Student: The target is an SCP2 domain-containing protein.

Target sequence: MATIEECRAALEKLSDNMQHAEGDVRTAAALDRSVSCHITDLDVTFAGRLQGGRIHVHDTIQGPPSEKAQIRLAMTGDDLVALVGGELHFAKAWGSGRVKLHAGVRDLLVLRKLL

Starting minibinder: DDDDDDVDELERWAEAKEDAADEALERLAESIDDDDDVEITPNGDGDVAAVAAIVFKYLASLFNPS

Predicted complex (target, then binder):
Amino acid sequence: MATIEECRAALEKLSDNMQHAEGDVRTAAALDRSVSCHITDLDVTFAGRLQGGRIHVHDTIQGPPSEKAQIRLAMTGDDLVALVGGELHFAKAWGSGRVKLHAGVRDLLVLRKLL
Amino acid sequence: DDDDDDVDELERWAEAKEDAADEALERLAESIDDDDDVEITPNGDGDVAAVAAIVFKYLASLFNPS
Repeated sequence: MATIEECRAALEKLSDNMQHAEGDVRTAAALDRSVSCHITDLDVTFAGRLQGGRIHVHDTIQGPPSEKAQIRLAMTGDDLVALVGGELHFAKAWGSGRVKLHAGVRDLLVLRKLL
Repeated sequence: DDDDDDVDELERWAEAKEDAADEALERLAESIDDDDDVEITPNGDGDVAAVAAIVFKYLASLFNPS
């Protein structure tokens, strides 16, 4: 079972991936949006902000997110670490319901226009 | 890493969904309140699945860059 610190390191790796991204991923990363990642088996939430091409985690919250972030992820800590480590394919995890993603339709319209 | 193969697959899927995706976004926006959110999943109904196709390659590249 992944620890809170392993999950935090995985989120830092995602931020690094985003900062080194090019093309459409880099364009999407320039959005300024609130984000959260609920680690369902540990029952903690990393709350942060996507800004300037990176993710800034500003809070670690016990339980589910206390605020409604504009972009919200939920998965187990083991799945987060496995996804970032390349041991679990994102398509398989997302298609099987292991990863949950919620976003506002208006935010998706903005992203669609940029791409 | 072989990002080109993944991108080609995503681009074919996204191209197949492109016209449907714009209509799907409009339909979802009409059906959801101002503080709206929606679960973006490839397993949802046709409108949700079409929207998922748009974002799939960006999320995949985020987790598994080359």

All structures and binding effects here are computational predictions, with no experimental measurement behind them.

What do E18->Q and L25->Y do in the binder's first helix?

Tutor: Computed binding goes down, so the starting design remains the baseline. Position 18 only grazes the target's R112 either way. L25 nestles against target L108, L109 and R112, whereas tyrosine loses L108. The bulky ring may fit this patch less well, though the trial doesn't separate the mutations.

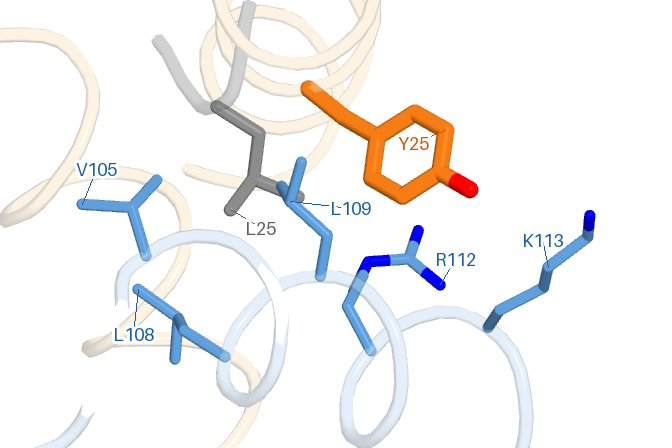
L25->Y near target L108, L109 and R112, with the old side chain gray, the new one orange and target residues blue. In every panel, a dashed line is a polar contact in that particular model; only those that persist from model to model count as bonds in the text.

Student: How about L10->M in the first helix and Y58->I in the second?

Tutor: Predicted affinity increases, and both enter the baseline. L10 has no steady partner, but methionine reaches target A91. I58 keeps the tyrosine's contacts with target D24, V25 and L115 and adds A28. A compact aliphatic side chain may sit better there, but either mutation could supply the gain.

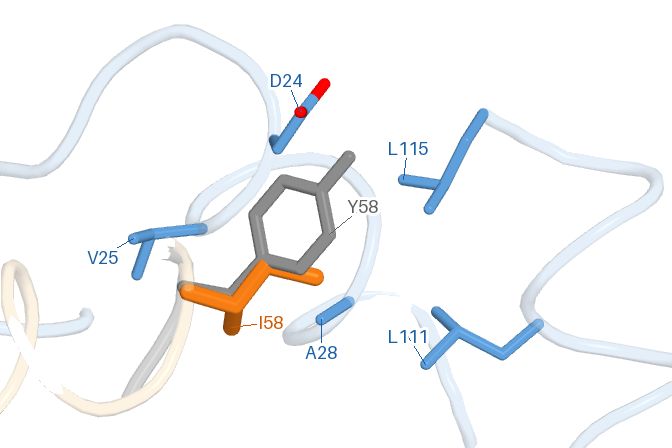
Y58->I among target D24, V25, A28 and L115.

Student: And A52->L with I58->L, both in the second helix?

Tutor: They are expected to hurt badly, and the baseline stays. With no reliable placement for this variant, only the old contacts are informative. A52 lies against target W94, where leucine may be too large. Moving the branch point at 58 could also spoil the fit beside target V25 and A28.

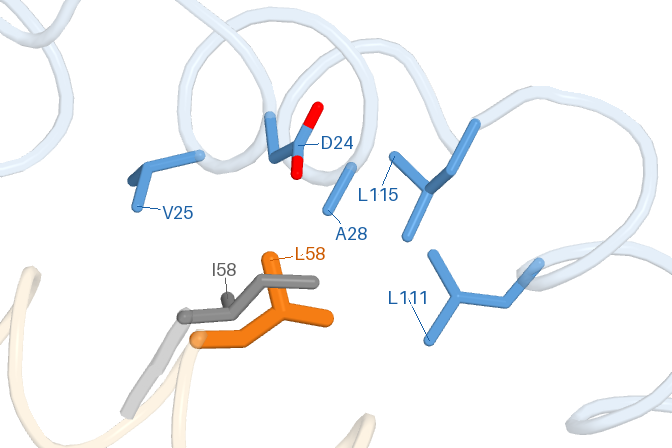
I58->L beside target D24, V25, A28 and L115.

Student: What happens with M10->L and S61->P?

Tutor: Computed binding is about level, so neither is kept. Leucine at 10 largely withdraws from target A91, while proline, late in the second helix, meets target V25, which serine only brushes. The loss and gain may offset each other.

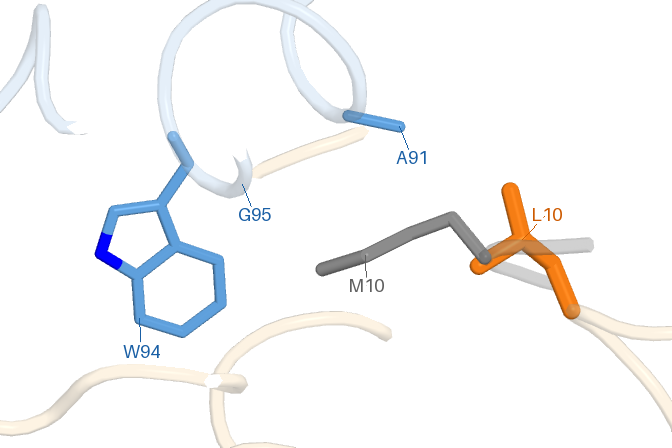
M10->L near target A91, W94 and G95.

Student: What of I40->L in the loop after the strand, with V51->K and F56->M in the second helix?

Tutor: These are predicted to destabilize the complex severely and are dropped. No trustworthy bound structure emerges. In the baseline, I40 touches target W94, L101 and L108, V51 touches L108, and F56 rests against F90, A91 and W94. Putting a charge beside leucine or removing an aromatic ring could be costly, but no single mutation can be blamed.

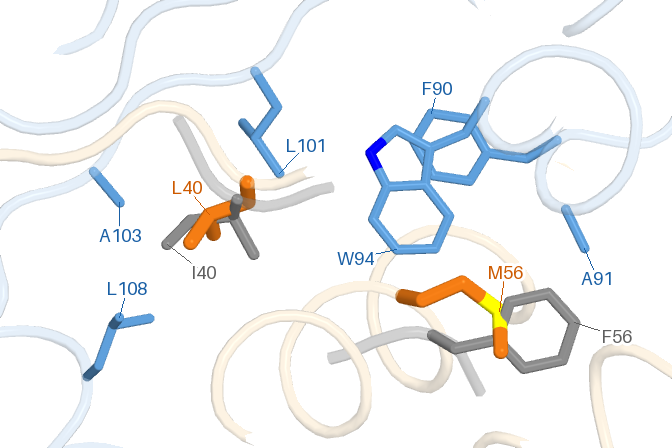
I40->L and F56->M around target F90, A91, W94, L101 and L108.

Student: How do D36->N, D37->F and I40->V fare, in and around the binder's strand?

Tutor: Predicted affinity barely moves, and the baseline holds. Position 36 stays marginal. F37 trades a salt bridge with target R72 for contact across A69, Q70, R72, A103 and G104. The shorter V40 loses target L108 but keeps its backbone hydrogen bonds to W94 and L101. Touching more residues brings no net gain here.

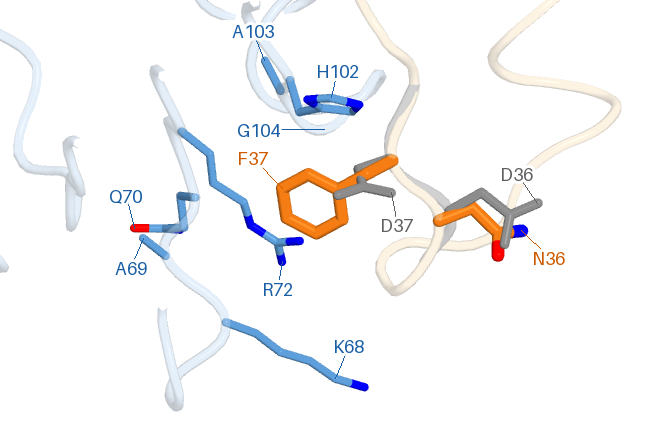
D37->F and D36->N near target R72, A103 and G104.

Student: What about D37->S and E39->K on that strand?

Tutor: They are expected neither to help nor to hurt, and aren't retained. Serine replaces the salt bridge to target R72 with a hydrogen bond. Lysine still lies against target H102 and also touches K100. Tolerating both suggests that these positions needn't be acidic.

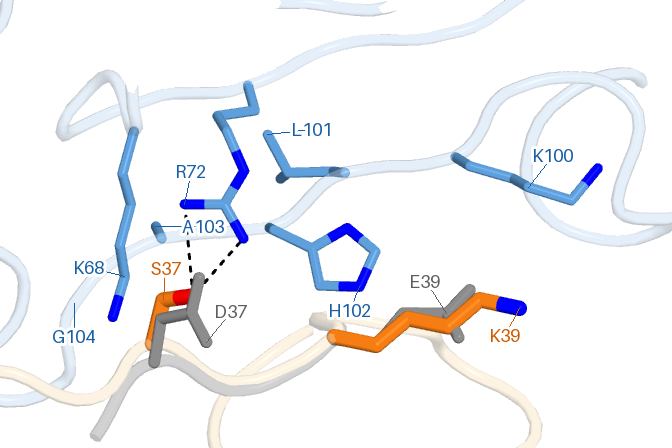
D37->S and E39->K facing target R72, K100 and H102.

Student: Suppose we combine E39->M, A52->V and V55->P?

Tutor: Predicted affinity decreases, leaving the baseline in place. M39 keeps target H102 and V52 keeps W94, but P55 moves from W94 to L101. Backbone hydrogen bonds to target W94 and G95, from binder I40 and N43, disappear. Proline lacks the amide hydrogen a helix relies on, so it may distort this region, though valine at 52 could also crowd it.

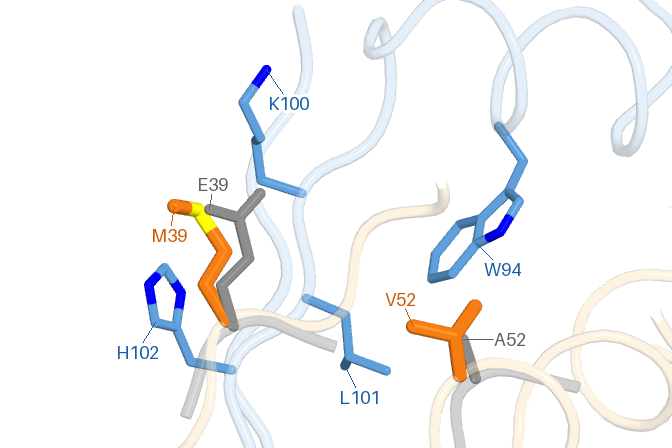
E39->M and A52->V near target H102 and W94.

Student: And E18->R with the loop mutation D34->E?

Tutor: Computed binding is essentially unchanged, as is the baseline. E34 preserves the salt bridge to target R106. R18 brings a positive charge close to target R112, where glutamate makes only slight contact. Any repulsion seems mild or compensated, perhaps by a salt bridge appearing between binder E39 and target K100.

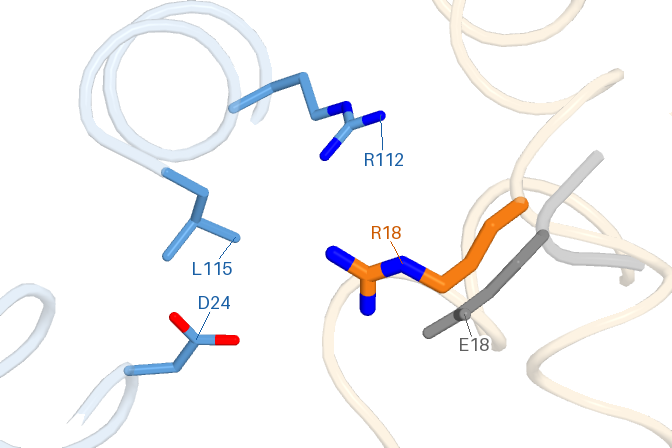
E18->R near target D24, R112 and L115.

Student: What do L62->K and F63->Y do at the end of the second helix?

Tutor: Computed binding drops sharply, so both are discarded. The variant has no dependable docked arrangement. Baseline L62 contacts target L14, N17 and M18, and F63 sits among L14, L83, V84 and F90. Those surroundings are mostly hydrophobic, so burying a charge or a hydroxyl would plausibly be expensive.

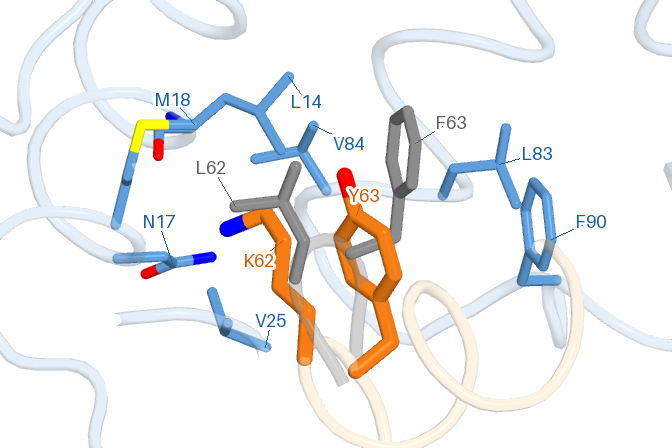
F63->Y and L62->K, overlaid on the baseline's pose, among target L14, M18, L83, V84 and F90.

Student: How about L25->K and E39->D?

Tutor: A large decrease in affinity is predicted, and the baseline stands. The binder's position becomes too uncertain to assign contacts. Lysine would replace the leucine facing target L108 and L109 and put a positive charge near R112. That seems the likelier culprit, although the shorter aspartate might also lose its hold on target H102.

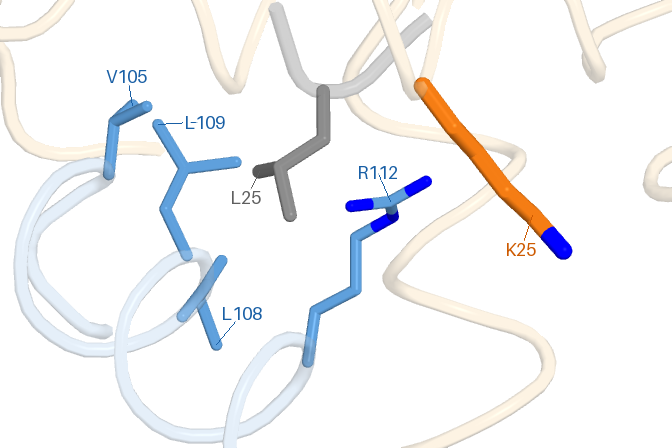
L25->K beside target L108, L109 and R112.

Student: What if I40->L is paired with L59->M?

Tutor: The pair is predicted to stabilize the complex and joins the baseline. L40 gives up side-chain contact with target W94 but retains L101, L108 and its backbone hydrogen bonds. In the second helix, M59 keeps the leucine's contact with target F90 and extends to L101, perhaps filling the space better. Leucine at 40 is evidently acceptable, which points suspicion toward V51->K or F56->M in the earlier combination.

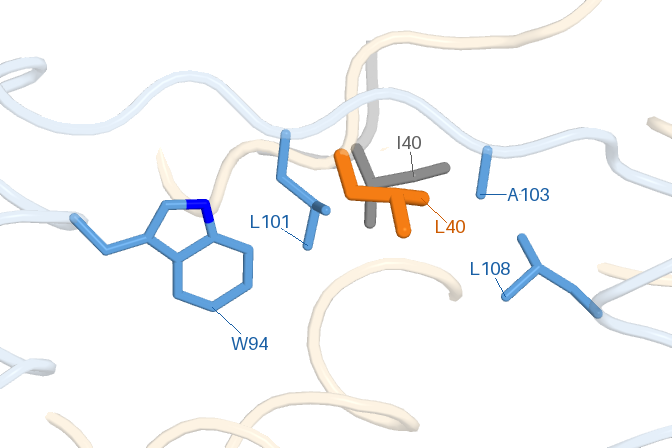
I40->L among target W94, L101, A103 and L108.

Student: What comes of D6->V and D19->R in the first helix, together with A52->S?

Tutor: Computed binding goes up, and all three carry forward. V6 settles against target K92, which aspartate scarcely touches, presumably using the lysine's hydrocarbon stem. S52 stays small and still meets target W94, as binder W13 now does too. Position 19 has no steady partner before or after, so contacts can't explain any contribution from it.

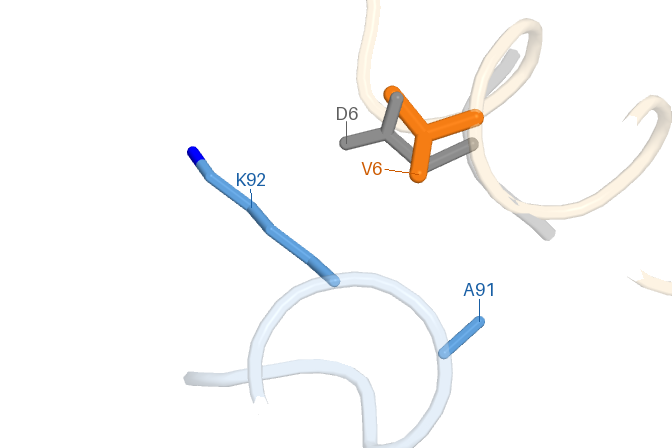
D6->V next to target A91 and K92.

Student: And L28->F in the first helix with A60->S in the second?

Tutor: That combination is expected to hurt and isn't adopted. L28 rests against target V105, but the larger phenylalanine hardly reaches it. S60 still touches target F90, placing a polar hydroxyl by the aromatic ring. Either could be a poorer match for its nonpolar partner.

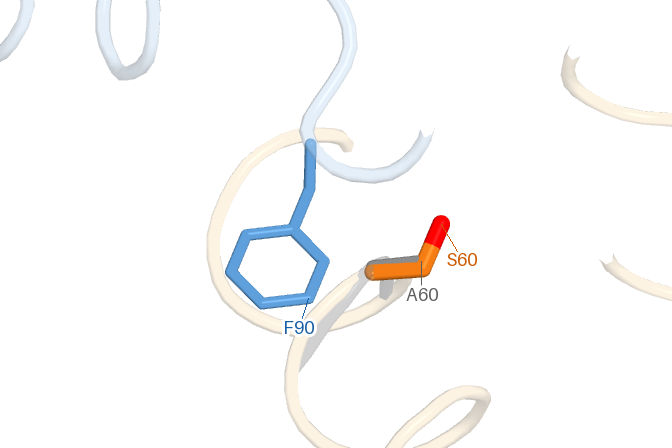
A60->S against target F90.

Student: What about D34->Y while reverting with L40->I?

Tutor: Predicted affinity falls, so the baseline keeps D34 and L40. Tyrosine forfeits the salt bridge to target R106. Isoleucine touches target W94 and A103 but loses L108, and binder I58 slips away from target D24 and L115. This is consistent with a preference for leucine at 40, without isolating it.

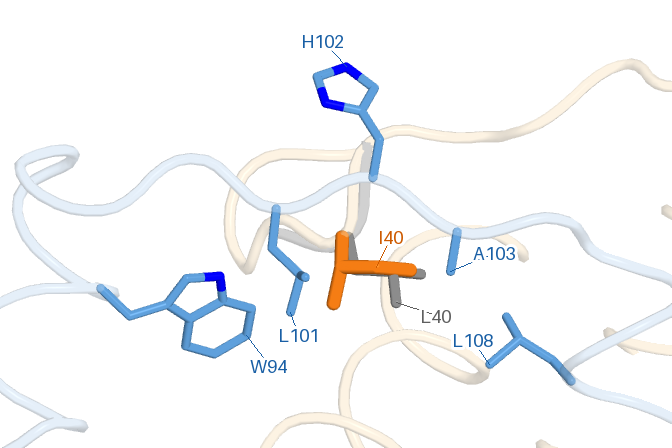
L40->I near target W94, L101, A103 and L108.

Student: How do the neighboring loop mutations L40->M and T41->Y fare?

Tutor: They are predicted to destabilize the complex, and the baseline is unchanged. M40 keeps leucine's contacts and adds target A103, while position 41 only skims W94 either way. Elsewhere, binder W13, N43 and M59 lose target W94, G95 and L101, respectively. The cost may lie in disturbing those neighbors.

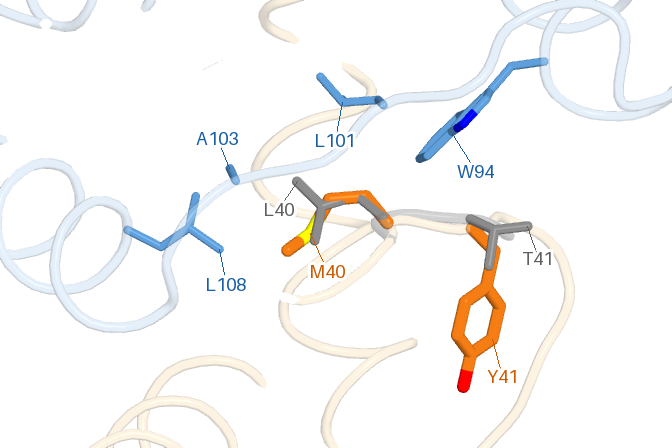
L40->M and T41->Y around target W94, L101 and L108.

Student: What happens with I32->L and D33->G in the loop after the first helix?

Tutor: Predicted affinity rises, and both join the baseline. I32 only grazes target V105, and D33 has no steady partner. Now L32 lies against V105, and the backbones of binder A29, L32 and G33 hydrogen-bond to target R106, which loses its salt bridge with binder D34. Glycine's flexibility may let the loop turn its carbonyls toward that arginine.

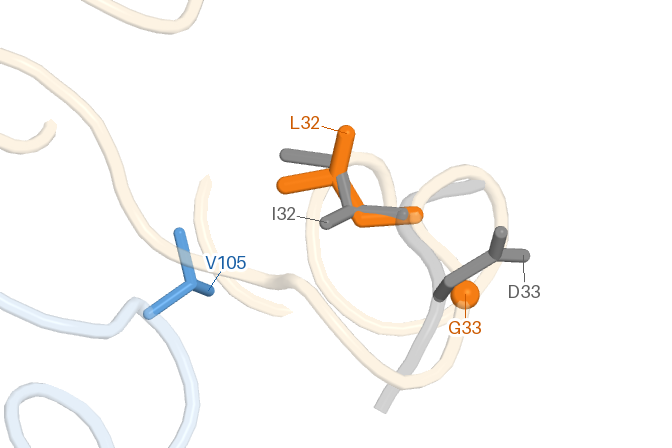
I32->L and D33->G near target V105.

Student: Which design is best overall, and what does this target want?

Tutor: That last baseline is best, with far stronger predicted binding than the start and a confidently modelled interface. It carries D6->V, L10->M, D19->R, I32->L, D33->G, I40->L, A52->S, Y58->I and L59->M.

Final sequence: DDDDDVVDEMERWAEAKERAADEALERLAESLGDDDDVELTPNGDGDVAAVSAIVFKIMASLFNPS

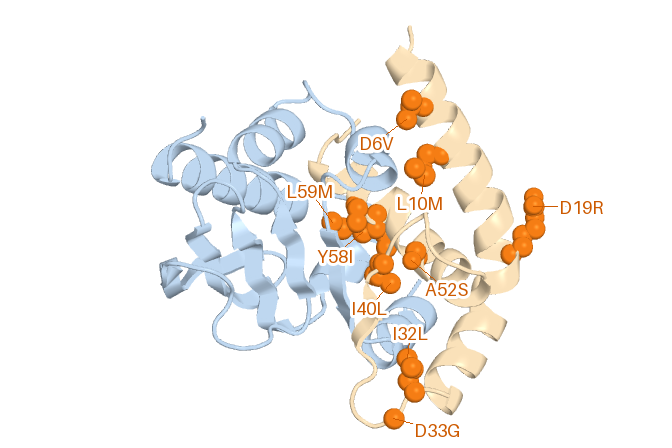
The whole final complex, with the target pale blue, the binder pale orange and side chains that differ from the start as orange spheres.

Tutor: The predictions favor a closely fitted hydrophobic face, though every trial combines mutations, so individual preferences are inferences. On the second helix, they favor V55 and F56 against target W94, M59 by F90, and I58 by V25 and A28. L62 and F63 cover the patch around target L14, and position 52 is best kept small, as alanine or serine.

Elsewhere they favor leucines at binder 25 and 40 beside target L108, and at 28 and 32 beside V105, with V6 and M10 reaching target K92 and A91. Backbone hydrogen bonds tie binder V38 and L40 to target A103 and L101, and the loop around G33 to R106. Acidic binder residues at 22 and 36 pair with target R112 and R106, while charge at 18, 37 and 39 appears more negotiable.

The predictions argue against lysine at hydrophobic positions 25, 51 and 62, added hydroxyls at 60 and 63, aromatic rings at 25 and 28, larger side chains at 52, and proline at 55.